Designing an antibody Fv against a GIY-YIG nuclease family protein

The target was a GIY-YIG nuclease family protein from Eggerthellaceae, or possibly one domain of it: MQTDRRKELRDAYKSRRPDMGVVELRCTATGQHFLGITRDAAKELNSLRAKLNGGGHPNRPLQQLWSEHGENGFDFHVADTLEYENPEDVSADDLQALRDLLLAEDPEACKIWK

The starting binder was an antibody Fv: VH: QVQLVQSGAEVKKPGASVKVSCKAFGYTFTEDLIHWVRQAPGQGLEWVGWIFPLIGFTRYAQKFQGRVTMTRDTSISTAYMELSRLRSDDTAVYYCARTYGMAPHFGMDYWGQGTMVTVSS VL: DIQMTQSPSSVSASVGDRVTIACQASQSVKNRLNWYQQRPGKAPQLLIYKASSLASGVPSRFSGSGSGTDFTLTINSLQPEDFATYYCQQDKGKHSTFGGGTKLEIK

A model of the two together, with the target as the first chain:
């Protein structure tokens, strides 16, 4: 029973298919929004939330908005993703190209990270 | 000289699929968006979607989600649009068109000659 | 999706006239509005992008204006070759949409 459960958890982790692409943070009050690349959108959104709550995010305009409006003043979501058969088929350059496409599509958006 | 050259006219039965090609000349194919726009006989223009050839990323009009697939082959500078489960109201001229750069807000400055797709039983 | 409404659906005018074609969006598209000319049996051609920027090679008698929801294409001193159908198109939304078209007939 324990051995079967451990195998089940390991198999689920190996077969998981994280969203690779671009995440967006949007301040609902001001409309300001920020885009960032990721190989795992769920992890990235959680990590961003933790960093911004801690006050240590290096993007000063984003950190100031977060401190002013709070977590509940932001909309967090996956903006767009790239399809893949194997995770290694998606390069960092591909993710940057998608982010740059979304920034060109919406020139009011900013980067989450430099 | 920028030019987009499309594949020839197609006649299909309802329920079939069609794949239209668009070969680009005179610019770096991967750097500019390729749109697909259709026009039923006597009707206006209807946007189908676009592809960014560098990474194969696509956006489709909601009406075509689930029936259209846009792809490209960068080795031959060719974009493709495949429309499945064809109906008689899919009868139209299908155009490819490019937008300079990767942003759609510069308009569609070069157009292919159009491909007539006729769906009839 | 953002709906685009053109008016009038058709217009007859004489050479030398000033013609105005309107386009209205169902919600703000800011300046993300393009105009196209389509002559019978031909592919469309870009006239105006970003509401008011003239595309390369387009005669200066064409001009575009407006922002937000209300846009206008103006043809000053209509020429015989301007007989065509004109379309507006928004590219603000993720899904672009065209207006229904305005057919310009020369008297």

Binder residues are marked HC for heavy chain or LC for light chain, and are numbered sequentially along each chain. All structures and binding effects described here were inferred by computation, not observed in experiments.

The site centred on a helical stretch of the target bearing D94, A97, L98, L101, L102, A104 and E105. Beside it lay the strand residues D80, T81 and L82, and after it came a loop containing D106 and P107. The surface thus mixed nonpolar side chains with acidic ones.

In the starting model, HC W50 and HC F52 rested against target L101. HC I55 lay on target D94, A97 and L98, while HC F57 spanned strand and helix, meeting target D80, L82, L98 and L101. HC R59 formed salt bridges with target D80 and E105. From CDR-H3, HC M102 reached target D100 and L101, and HC P104 met target E105. LC K30 paired with target E108, and LC R32 donated a hydrogen bond to the backbone of target E105. Each mutant was made from the best design so far and compared with it.

In terms of predicted binding, HC L33I was neither a gain nor a loss relative to the starting design. The leucine, in CDR-H1, only grazed target L101, and isoleucine did the same. The two side chains share their size and nonpolar character, so moving the branch point probably mattered little at so light a contact. The edit was not kept.

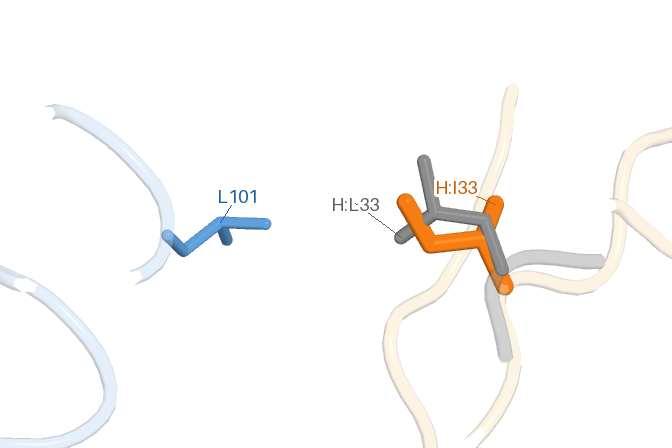
HC L33I beside target L101, with the old side chain in gray, the new one in orange and the target in blue. Here and below, any dashes link polar atoms that lie close in one sampled model; the text follows the consensus of the predictions, so the two can differ.

The HC F52I + HC L54G + LC R32N mutant, modelled in complex with the target, was seemingly a far weaker binder. In CDR-H2, it gave up the ring that lay against target L101 and a leucine that brushed target A97. In CDR-L1, the arginine that reached the backbone of target E105 became a much shorter asparagine. The mutant could not be placed reliably on the target, so its new contacts were unknown, and any of these edits might have been responsible. The starting design was retained.

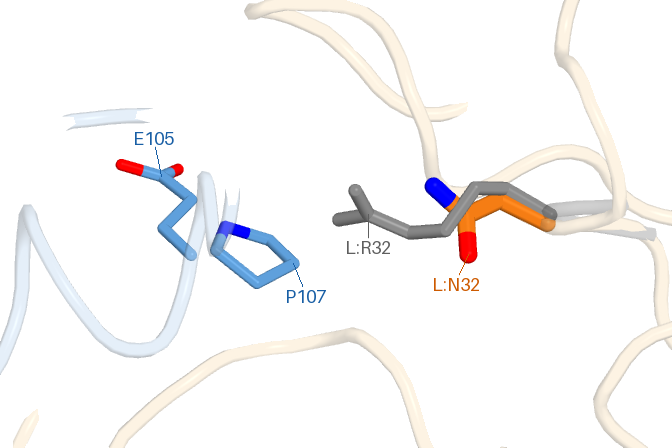
LC R32N near target E105 and P107, with the mutant laid onto the earlier design's pose.

HC F52Y + HC M102P + HC H105E appeared inconsequential for predicted binding. Tyrosine preserved the aromatic contact with target L101. In CDR-H3, proline only skimmed target L101, where methionine had lain against both D100 and L101, and the new glutamate lost the histidine's faint contact with target A104. These CDR-H3 contacts may have been dispensable, although opposing effects could also have cancelled. None of the edits was carried forward.

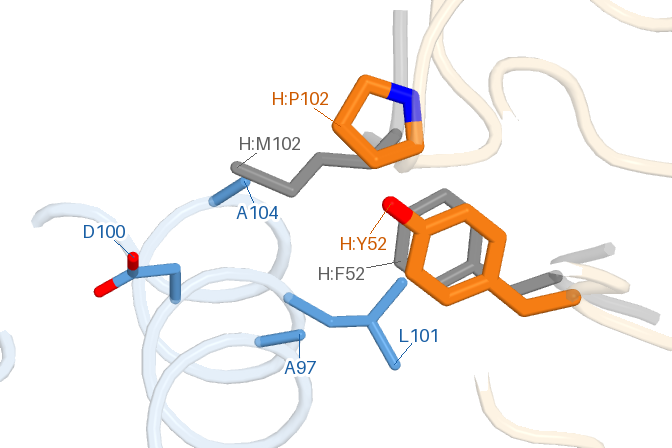
HC M102P and HC F52Y with target A97, D100, L101 and A104.

For predicted binding, HC F57L + LC K94G was a large step backward. HC F57 had covered the patch between target L82, L98 and L101 and reached D80, whereas LC K94, in CDR-L3, had only brushed target A79 and D80. No dependable model of the new complex emerged. Loss of the broad aromatic face was a plausible cause, but glycine could also have loosened CDR-L3. Both edits were dropped.

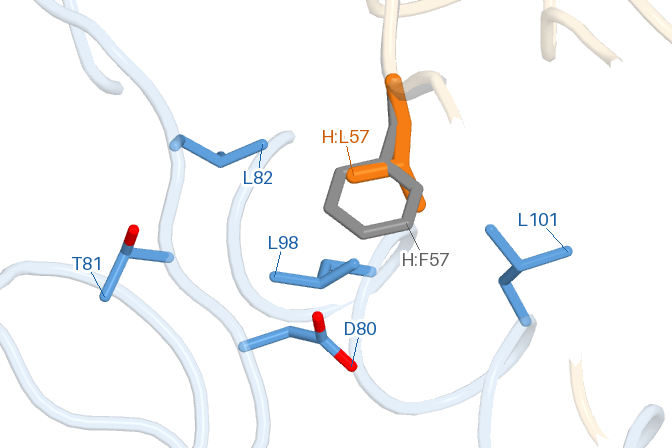
HC F57L among target D80, T81, L82, L98 and L101, superimposed on the earlier design's pose.

Modelled with the target, the HC F106L + LC K30L mutant was seemingly a stronger binder. Neither side chain at HC 106, in CDR-H3, made a lasting contact with the target. At LC 30, in CDR-L1, the salt bridge to target E108 gave way to a leucine that lightly touched target P107 and E108. Nearby, LC R32 gained a hydrogen bond to the backbone of target A104. An exposed salt bridge is often worth little because water competes for both charges, so the exchange may have been favorable, though the heavy-chain edit could also have helped indirectly. This mutant became the best design so far.

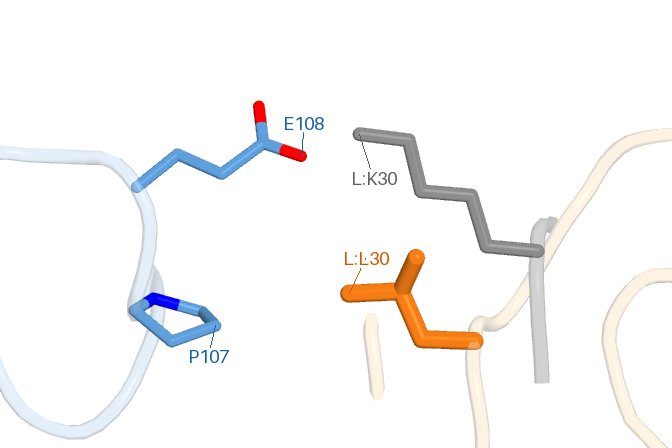
LC K30L beside target P107 and E108.

HC I55N appeared severely detrimental to computed binding. The isoleucine, in CDR-H2, had fitted against D94, A97 and L98 on the target helix, and with asparagine in its place the binder found no convincing position. Asparagine is similar in size, but its amide needs hydrogen-bond partners that alanine and leucine side chains cannot supply. Because the edit stood alone, it pointed fairly directly to a need for a nonpolar residue here. Isoleucine was retained.

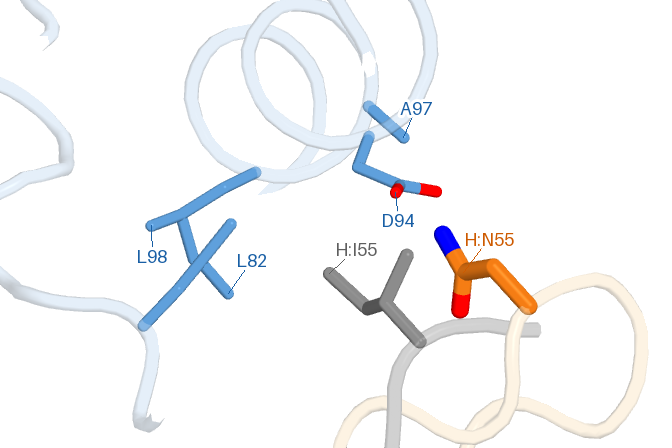
HC I55N with target L82, D94, A97 and L98.

In terms of expected binding, HC L54D + LC L30Q was a step backward from the best design so far. Aspartate grazed target A97 just as leucine had, while glutamine lost the light contact with target P107 and E108. A new negative charge near an already acidic surface may have been unfavorable, as may the loss of nonpolar contact with the target proline. The effects could not be separated, and neither edit was kept.

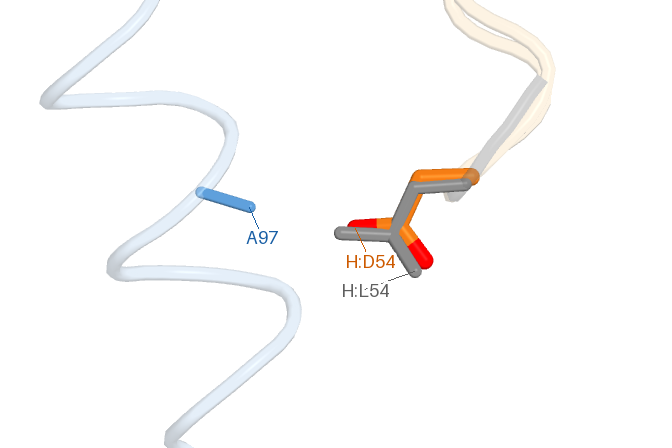
HC L54D beside target A97.

The HC M102I mutant, modelled in the complex, was seemingly no different as a binder. In the best design so far, this CDR-H3 methionine leaned on target D100, and isoleucine extended the contact to target L101 and A104. The wider contact brought no evident benefit, a reminder that touching more of a target need not stabilize a complex. The edit was set aside.

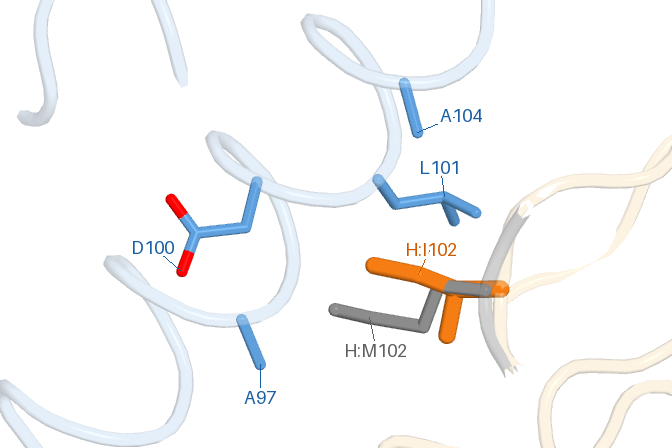
HC M102I with target A97, D100, L101 and A104.

LC K92L appeared beneficial to predicted binding. The lysine, in CDR-L3, had scarcely reached target E105 and formed no salt bridge with it. Leucine instead settled against target P107, whose ring offers a nonpolar surface. The neighboring LC G93 gained a backbone-to-backbone hydrogen bond with target E105, while LC R32 lost its bond to that residue. The gain belonged to this single edit, and probably reflected a better fit of CDR-L3 against the end of the helix. It was carried forward.

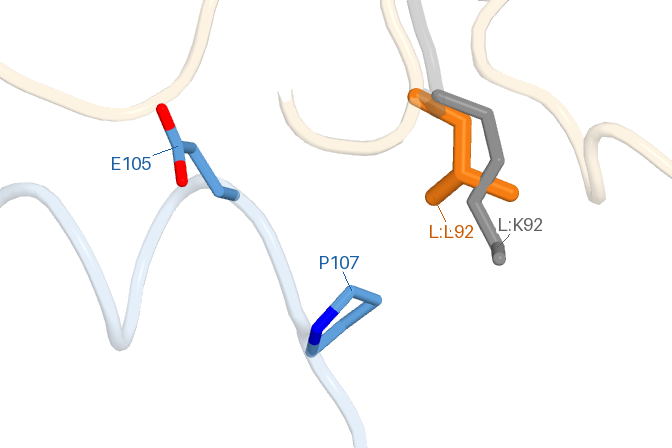
LC K92L beside target E105 and P107.

In computed binding, HC A103V + LC K94D fell far behind the best design so far. HC A103, in CDR-H3, had just touched target A104, and LC K94 had just touched target E105. The mutant had no trustworthy placement. Valine may have crowded a space suited to alanine, or aspartate may have been repelled by target D80 and E105. The earlier mutant containing LC K94G had also removed this positive charge, but neither tested its loss alone. Both edits were discarded.

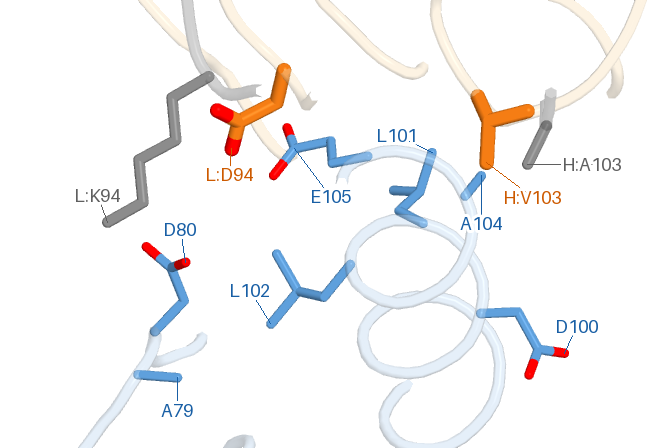
LC K94D and HC A103V, laid onto the earlier design's pose, near target residues including D80, L101, A104 and E105.

As modelled, the HC F52Y + LC R32G mutant was seemingly a weaker binder. Tyrosine again held the contact with target L101. Glycine, however, replaced neither the arginine's hydrogen bond to the backbone of target A104 nor its contact with target P107. The bond between LC G93 and target E105 also disappeared, although HC P104 came to rest against that glutamate. Since HC F52Y had earlier been part of a neutral mutant, loss of the arginine was the likelier cause. The best design so far was unchanged.

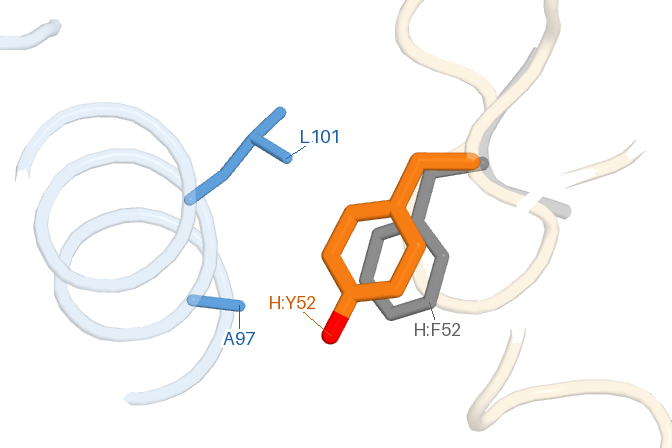
HC F52Y with target A97 and L101.

HC Y100L + HC M102P + LC D91A appeared to benefit binding in the predictions. Neither HC 100, in CDR-H3, nor LC 91, in CDR-L3, contacted the target consistently before or after. At HC 102, contact with target D100 gave way to a glancing touch on target L101. Elsewhere, HC L33 closed onto target L101 and LC R32 regained its bond to the backbone of target E105, while LC L92 ceased to lie firmly against target P107.

The edited residues' own contacts did not explain the gain. Proline may have stiffened CDR-H3, and removing an aspartate may have eased repulsion from the acidic site. However, HC M102P had also appeared in a neutral mutant, and no edit could be credited individually. All were carried forward.

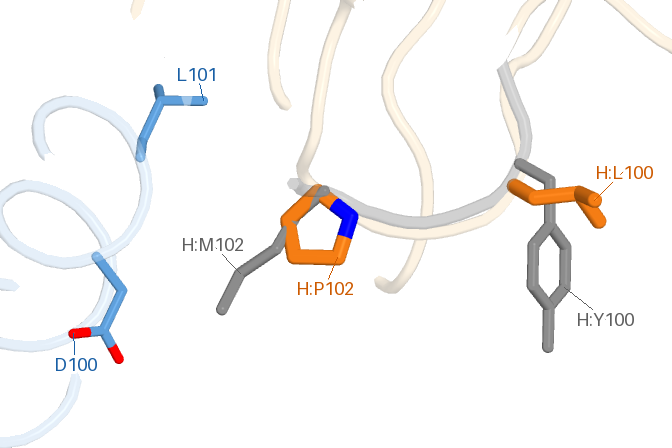
HC M102P and HC Y100L with target D100 and L101.

In terms of predicted binding, HC F52H + HC R59I + LC R32M was a major setback. Histidine put a more polar ring where phenylalanine had met target L101. Isoleucine removed the charge that had paired with target D80 and E105, and methionine could not reproduce the arginine's hydrogen bonds to the backbone of target A104 and E105. The modelled complex was too uncertain to show new contacts, and the losses may well have compounded one another. The edits were not adopted.

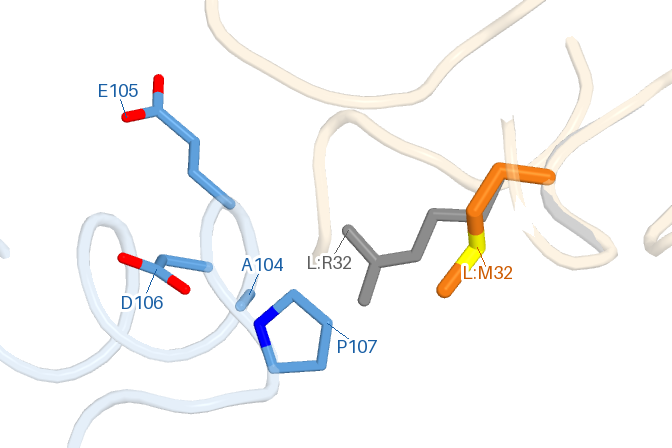
LC R32M near target A104, E105, D106 and P107, overlaid on the earlier design's pose.

The HC L54T + HC F57L mutant, modelled with the target, was seemingly a much weaker binder. At HC 54, a marginal contact shifted from target A97 to D94. Leucine at HC 57 still met target L98 and L101 on the helix, but no longer lay against D80 and L82 on the strand. New contacts of HC P104 with target L101, and of LC L30 and LC L92 with target P107, did not compensate. Together with the earlier mutant containing HC F57L, this suggested that the ring's reach to the strand mattered, though the edit was never tested alone. Neither edit was retained.

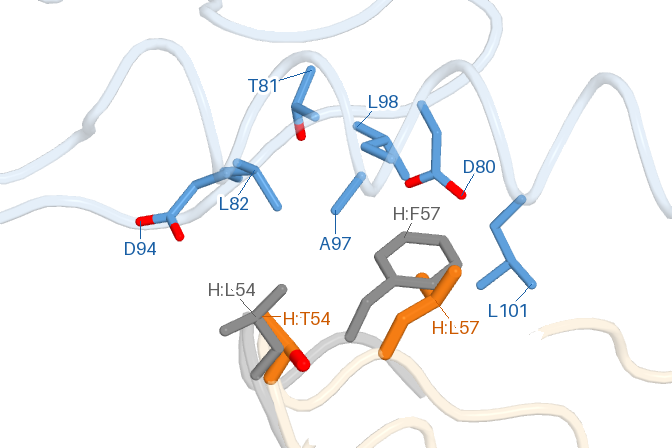
HC F57L and HC L54T with target D80, T81, L82, D94, A97, L98 and L101.

HC F57T + HC R59Y + HC A103M appeared highly detrimental to expected binding. No reliable arrangement of the complex was found, so only the old contacts offered clues. Threonine was probably too small to span strand and helix, and uncharged tyrosine could not form salt bridges with target D80 and E105. Methionine, like valine before it, added bulk where HC A103 had brushed target A104. The mutant was set aside.

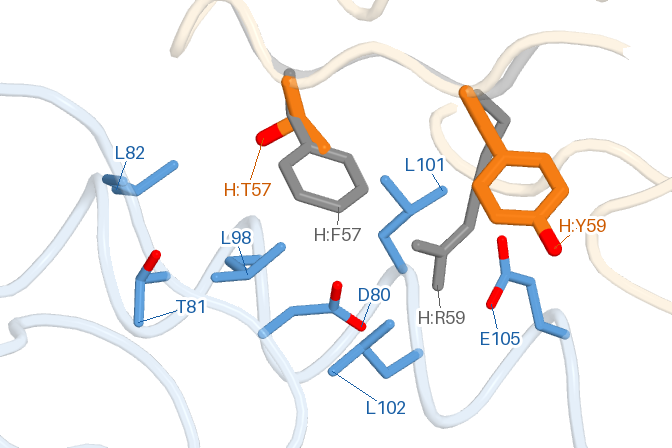
HC F57T and HC R59Y, placed on the earlier design's pose, with target residues including D80, L82, L98, L101 and E105.

For predicted binding, HC L33D was a large step back from the best design so far. By this stage the CDR-H1 leucine sat against target L101, and with aspartate there the binder could not be positioned with confidence. Burying a carboxylate beside a leucine, near an acidic surface, would probably be costly. The earlier tolerance of isoleucine suggested that nonpolar character mattered more here than exact shape. Leucine was kept.

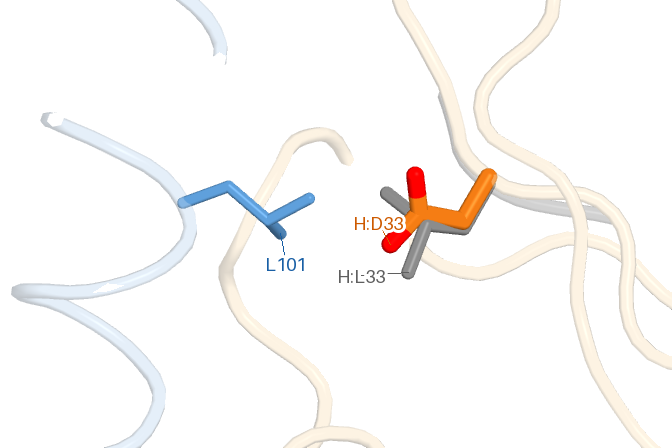
HC L33D beside target L101, with the mutant laid onto the earlier design's pose.

The best design overall carried HC Y100L + HC M102P + HC F106L + LC K30L + LC D91A + LC K92L. It was predicted to bind far better than the starting design, and its interface was modelled with confidence.

Its sequence was: VH: QVQLVQSGAEVKKPGASVKVSCKAFGYTFTEDLIHWVRQAPGQGLEWVGWIFPLIGFTRYAQKFQGRVTMTRDTSISTAYMELSRLRSDDTAVYYCARTLGPAPHLGMDYWGQGTMVTVSS VL: DIQMTQSPSSVSASVGDRVTIACQASQSVLNRLNWYQQRPGKAPQLLIYKASSLASGVPSRFSGSGSGTDFTLTINSLQPEDFATYYCQQALGKHSTFGGGTKLEIK

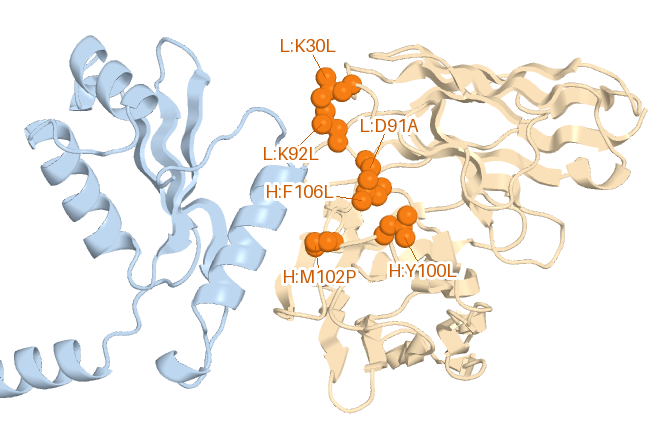
The whole final complex, with the target in pale blue, the binder in pale orange and the side chains that differ from the start as orange spheres.

Taken together, the predictions favored a nonpolar core with positive charges at its edges. HC L33, W50, F52 and F57 surrounded target L101, and HC I55 covered target L82, D94, A97 and L98. The favored side chains were aliphatic at HC 33 and 55 and aromatic at HC 52 and 57, while HC W50 was never varied. At the edges, HC R59 paired with target D80 and E105, and LC R32 bonded to the backbone of target A104 and E105 while resting on P107. The evidence for these rings and arginines came from combined edits and was correspondingly less direct.

Around that core, the predictions favored leucine over lysine at LC 92, and possibly at LC 30, and accepted several nonpolar side chains at HC 102. They most clearly disfavored a charge at HC 33 or a polar amide at HC 55. More tentatively, they argued against shrinking HC F57, replacing either arginine, enlarging HC A103, or adding negative charge at HC 54 or LC 94, close to the target's own acidic residues.